The target is 2-dehydro-3-deoxygalactonokinase from Rhodobacterales.

Target sequence: MSDRVPCPALGPGDVVQDQPLGKLDAAARLAVAGHAAGHPHWDGVILLPGVRSHWVHLSAGEIVSFQSFLTVRLARALDAGERADAEALADTMARPERLAQHLDSAELGGNRDALLGHLLGAEMAAARPYWLGQQVVVMADETLAEGYAAALEAKGVPVERVGRAAMEDAGRKALGA

Starting minibinder sequence: SELRAQRYLMMRDYMKRQHGYSHEQFNALFLEIRQRAAESEEIFAAYRQVRDSSEADFERRFRALLAALQ

Folding the sequences together gives this model.
Amino acid sequence: MSDRVPCPALGPGDVVQDQPLGKLDAAARLAVAGHAAGHPHWDGVILLPGVRSHWVHLSAGEIVSFQSFLTVRLARALDAGERADAEALADTMARPERLAQHLDSAELGGNRDALLGHLLGAEMAAARPYWLGQQVVVMADETLAEGYAAALEAKGVPVERVGRAAMEDAGRKALGA
Amino acid sequence: SELRAQRYLMMRDYMKRQHGYSHEQFNALFLEIRQRAAESEEIFAAYRQVRDSSEADFERRFRALLAALQ
């Protein structure tokens, strides 16, 4: 069972979007629902870092749209570091078309933190419609959230950090399970 | 944040009421607004003015935003 955007955050199953093609699986939806249940009049963006990251626009309890990225999967494939180099991030955010060049140079230099920095920079550039002029709640239980939070804070975006598992539990309770 | 959520609903309701938009048509418009605002300071400013409007000013500012998109 799935719902198409725009749809209520509170509901069972996956959320799908046709343009761009995307899917929030039921677990990701539970985390969004957990926030929505406690904040029925909230407008903002929920960021769900992970192998597939999701930038979810939530307003008045509705999932309006979302955009997803495979940045972490790519970072793992390239054996990137755990911390994003801030200079690399800013450089590729400014010129995302140079990503492949930047990755080659970072790899040759053995700079694993620059690899992650460049990959996150490209994601940040593409996600600008979701973070510009918005507040962002980052839902993560691990170190990856630090790179995203730092990038957002560097852009002056208000950031709140919350635990992913706790928010999934809140969503589950709101559904009555 | 509460004001912005209310204005989102007002934009959706305005397009349904004035132009017969479906939820899908409004979703496409709203995504365009967000994408255009990311690319243009003029569009971003117009969008913020709608989000922060009083109820009395909402329709005037939203029509201005729609006009700026054309």

All structures and outcomes here are computed predictions, and none has been tested in an experiment.

Round 1 changes the binder's A to I at position 5 and scores far below the starting design, which remains the baseline. A5, in helix 1, rests against the target's H41 and A60. With isoleucine there, the model cannot place the binder with confidence. The likely reason is that a branched side chain needs more room than this spot offers.

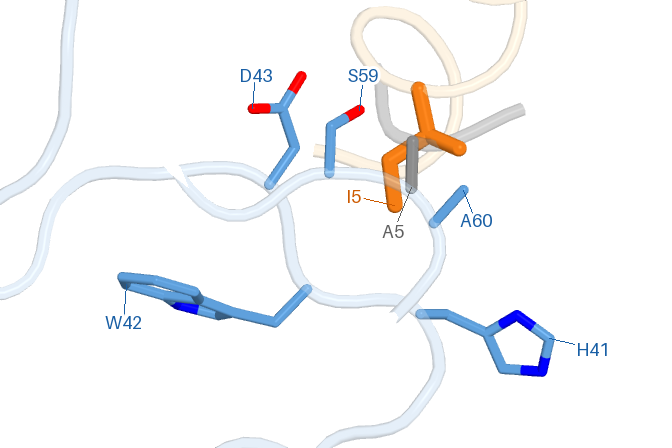
A to I at position 5 near target H41, W42, D43, S59 and A60, with the old side chain gray, the new one orange and target residues blue. In every panel, a dashed line is a polar contact in that particular model; the description keeps to bonds found in a majority of the models.

Round 2, S to Y at position 1, is a large predicted loss. At the binder's N terminus, S1 touches target W42 and hydrogen bonds to Q135 and the backbone of D43. Tyrosine lies against W42 and Q135 but makes neither bond, and binder N27 and F30 also lose their contacts with target V64. A hydroxyl held close to the main chain seems to suit these partners better than one at the end of a ring. S1 stays.

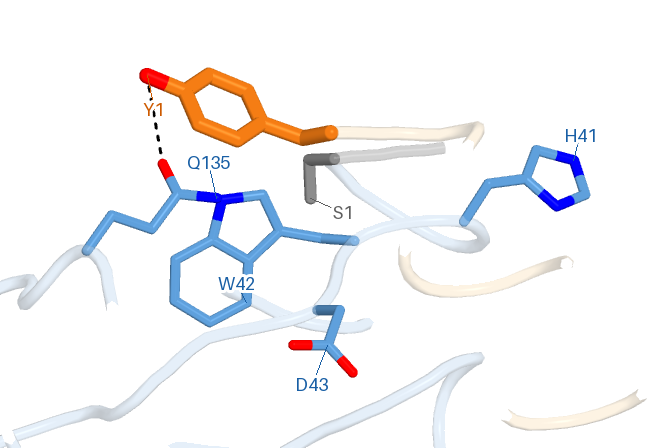
S to Y at position 1, with target H41, W42, D43 and Q135.

Round 3 tries A to H at position 5, which is predicted to impair binding severely. Where alanine fits against target H41 and A60, histidine leaves no reliable bound arrangement. A polar ring fares as poorly as the hydrophobic isoleucine, which points to size as the shared problem. The baseline keeps A5.

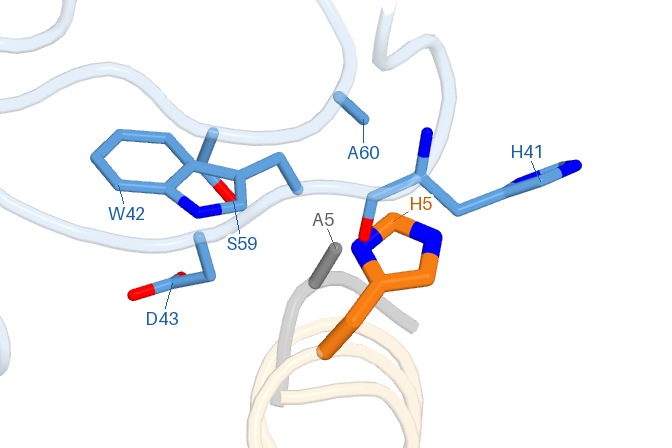
A to H at position 5, with target H41, W42, D43, S59 and A60.

In round 4, R to M at position 34 gives a predicted gain. R34, in binder helix 2, lies against target H57 and P129 and hydrogen bonds to H57 and the backbones of P129 and Y130. Methionine retains only the P129 contact, and binder S1 slips off target W42. The lost contacts do not explain the gain, though a flexible, uncharged side chain may be cheaper to bury beside a proline than arginine is. M34 enters the baseline.

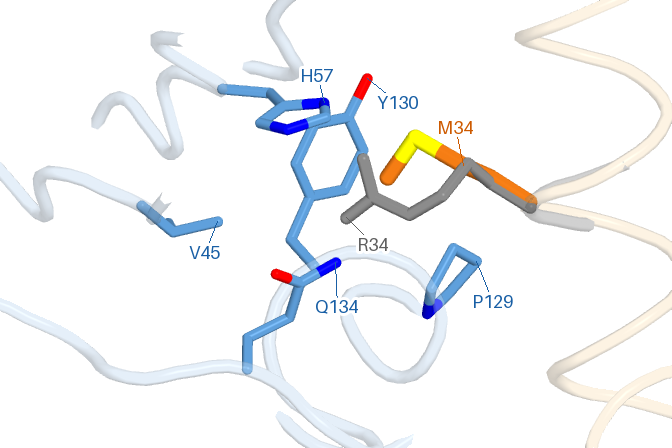
R to M at position 34, with target V45, H57, P129, Y130 and Q134.

Round 5 mutates F to W at position 44, and the variant is much less likely to bind, by the model. F44 reaches from binder helix 3 to L132 and G133 in a target loop. Tryptophan is also aromatic, but it yields no dependable complex. Its larger double ring may not fit so close to the loop's backbone, and F44 is retained.

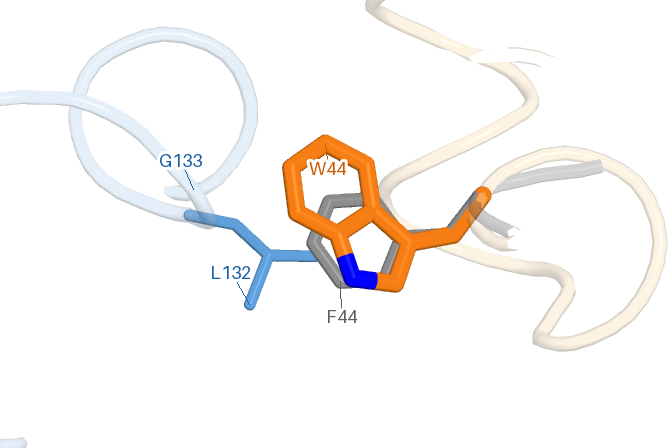
F to W at position 44, with the variant laid onto the earlier design's pose beside target L132 and G133.

Round 6, N to A at position 27, scores far above the baseline. In helix 2, N27 touches target P6 and hydrogen bonds to the backbone of V64. Alanine keeps the P6 contact and gives up the bond. New contacts appear between binder A5 and target W42, binder Y8 and target H57, and binder E24 and target P6, while binder F30 leaves target V64. A small nonpolar side chain plausibly suits the proline and lets both helices settle against the surface. A27 is carried forward with M34.

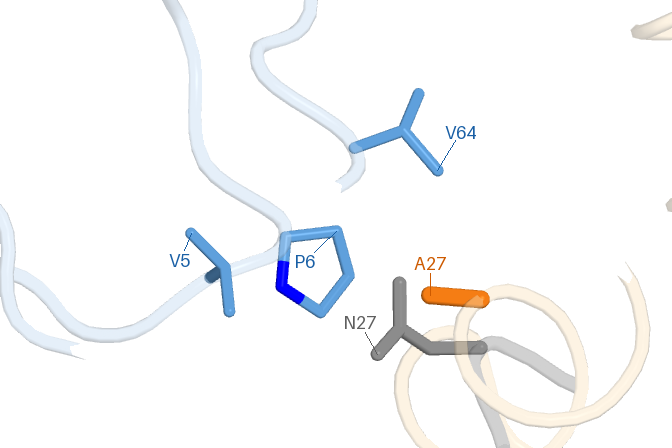
N to A at position 27, with target V5, P6 and V64.

With L to F at position 29 in round 7, predicted binding is essentially unchanged. Neither side chain at this helix 2 position makes lasting contact with the target, so the ring has little to offer. Binder Y8 loses its hydrogen bond to target E62, and M34 loses contacts it makes in the current baseline with target H57 and Y130, at no evident cost. L29 stays.

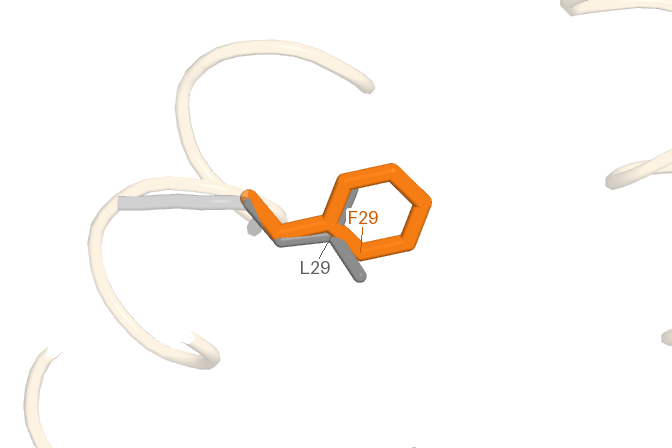
L to F at position 29, with no target residue close enough to be drawn.

Round 8 changes A to W at position 38, and predicted binding is sharply reduced. A38, in helix 2, sits against target R128 and P129 and hydrogen bonds to R128 through its own backbone. The model finds no convincing placement for the tryptophan variant. Where the main chain comes this close to the target, there is probably no space for a bulky ring. The mutation is dropped.

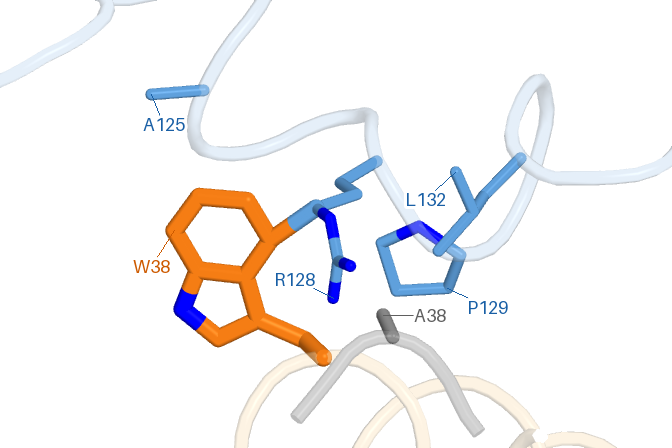
A to W at position 38, with target A125, R128, P129 and L132.

Round 9, H to D at position 23, scores about level with the baseline. H23, in helix 2, only grazes target P6 and E62, and aspartate grazes P6 alone. The hydrogen bond from binder Y8 to target E62 disappears again. An acid near a glutamate could be repelled, but this position seems too loosely engaged for that to matter. H23 is kept.

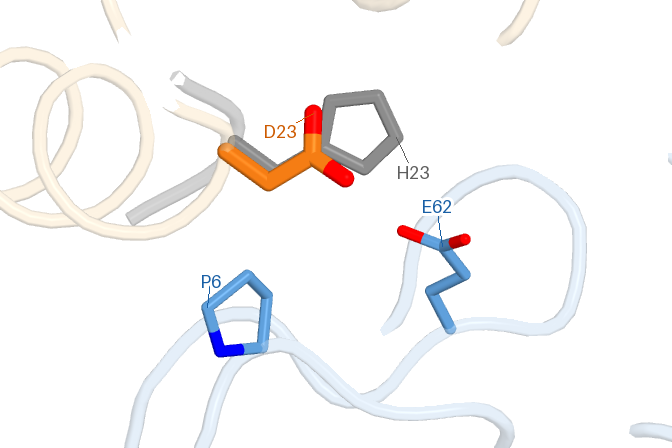
H to D at position 23, with target P6 and E62.

In round 10, Q to Y at position 35 brings neither a predicted gain nor a loss. Both side chains lean from helix 2 onto target P129, and tyrosine adds a hydrogen bond to target Q67. Meanwhile, binder Y8 loses its bond to target E62 and binder M34 parts from target H57. These changes may cancel, or the new bond may simply be worth little. The baseline keeps Q35.

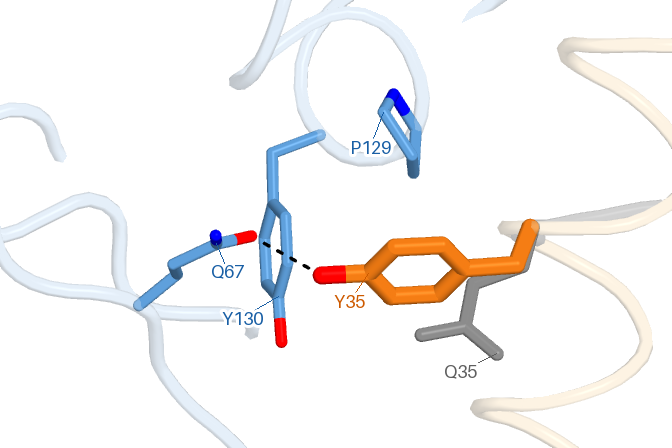
Q to Y at position 35, with target Q67, P129 and Y130.

Round 11 tries A to Q at position 38 and produces a large predicted loss. Alanine's close fit against target R128 and P129 gives way to a complex the model cannot settle on. Glutamine is slimmer, more flexible and more polar than tryptophan, yet it fares similarly, suggesting that this position needs a very small side chain. A38 remains.

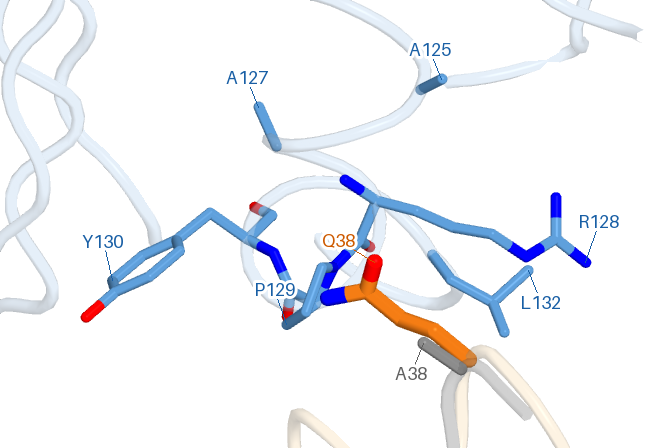
A to Q at position 38, with the variant laid onto the earlier design's pose beside target A125, A127, R128, P129, Y130 and L132.

Round 12 mutates E to Y at position 2, leaving predicted binding about the same. E2, in helix 1, lies against target H41, and tyrosine does likewise, while binder E24 loses touch with target P6. An aromatic ring can pair well with histidine, but here it shows no advantage over glutamate. E2 stays.

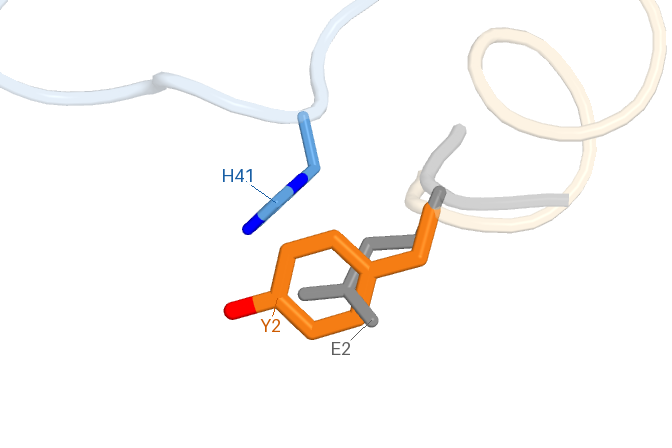
E to Y at position 2, with target H41.

After A to R at position 28 in round 13, the design is about as likely to bind as the baseline, by the model. A28, in helix 2, has no consistent target partner, whereas arginine is long enough to hydrogen bond to target Q19. Binder Y8 loses its bond to target E62, and binder M34 its contacts with target H57 and Y130. As at position 35, a new hydrogen bond comes with no net benefit, and the mutation is not kept.

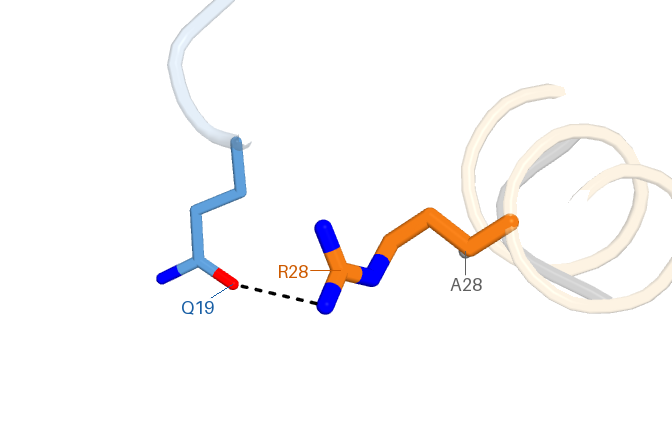
A to R at position 28, with target Q19.

Round 14, E to G at position 2, scores on a par with the baseline. Without a side chain, the contact with target H41 becomes faint. Since glutamate, tyrosine and glycine all perform alike, this contact probably contributes little. The baseline continues with E2.

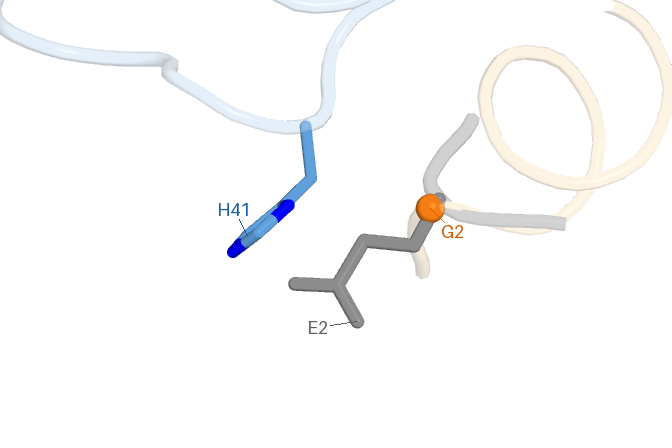
E to G at position 2, with target H41.

Round 15 changes H to K at position 23, and predicted binding holds steady. Lysine makes fuller contact with target P6, where histidine only brushes P6 and E62, but it forms no salt bridge with that glutamate. With aspartate also making no difference, charge appears to matter little here. H23 stays.

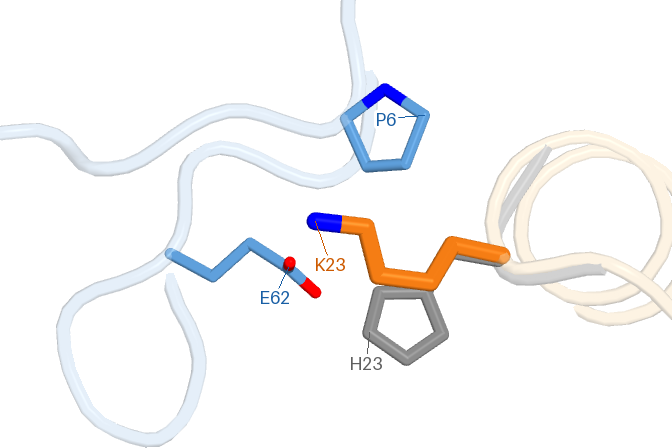
H to K at position 23, with target P6 and E62.

In round 16, F to L at position 30 is predicted to improve binding. Both side chains reach from helix 2 to target H57, so the differences lie elsewhere. Binder H23 now rests on target P6, and R51 in binder helix 3 gains a salt bridge with target D43 and a hydrogen bond to Q134, while binder Y8 leaves target H57. The smaller leucine may let the helices seat more favorably while preserving a hydrophobic contact. L30 joins the baseline.

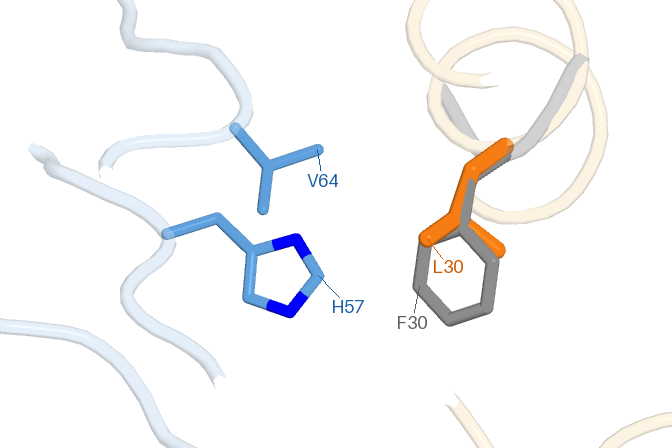
F to L at position 30, with target H57 and V64.

The best design of the series combines N to A at position 27, F to L at position 30 and R to M at position 34. It scores far above the starting design, and its interface is predicted with confidence.

Final sequence: SELRAQRYLMMRDYMKRQHGYSHEQFAALLLEIMQRAAESEEIFAAYRQVRDSSEADFERRFRALLAALQ

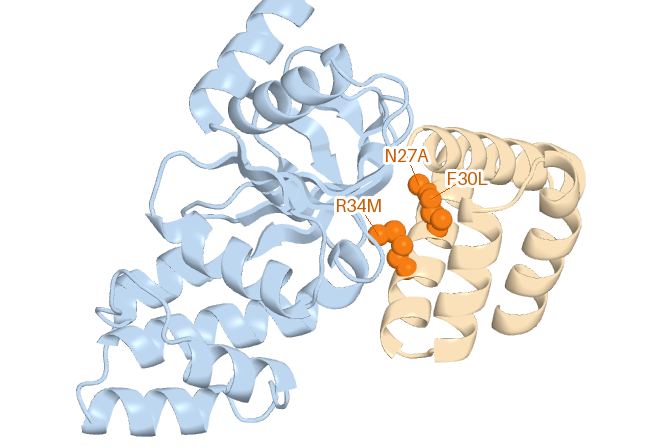
The whole final complex, with the target pale blue, the binder pale orange and the side chains that differ from the start as orange spheres.

Against this target, the predictions favor a helix 2 with a compact, largely nonpolar face. That means alanine at binder position 27 against target P6, leucine at 30 against target H57, methionine at 34 among target H57, P129 and Y130, and alanine at 38 against target R128 and P129. At positions 27 and 34, these side chains outscore polar ones that make hydrogen bonds. Outside helix 2, the model prefers serine at position 1 for its bonds to target D43 and Q135, alanine at 5 against target H41, W42 and A60, and phenylalanine at 44 on target L132 and G133.

Polar contacts complete the modelled interface. Binder Y8, R12 and H23 engage target E62, binder R4 and R51 bond to the backbone of target G133, and R51 also pairs with target D43. Of these binder residues only H23 is varied, so the importance of the others is inferred from structure alone.

The substitutions tried at binder positions 2, 23, 28, 29 and 35 leave predicted binding about the same, even when they add a hydrogen bond. What the predictions most strongly disfavor is added bulk where the fit already appears close: larger replacements for alanine at 5 or 38, tyrosine at 1, and tryptophan at 44.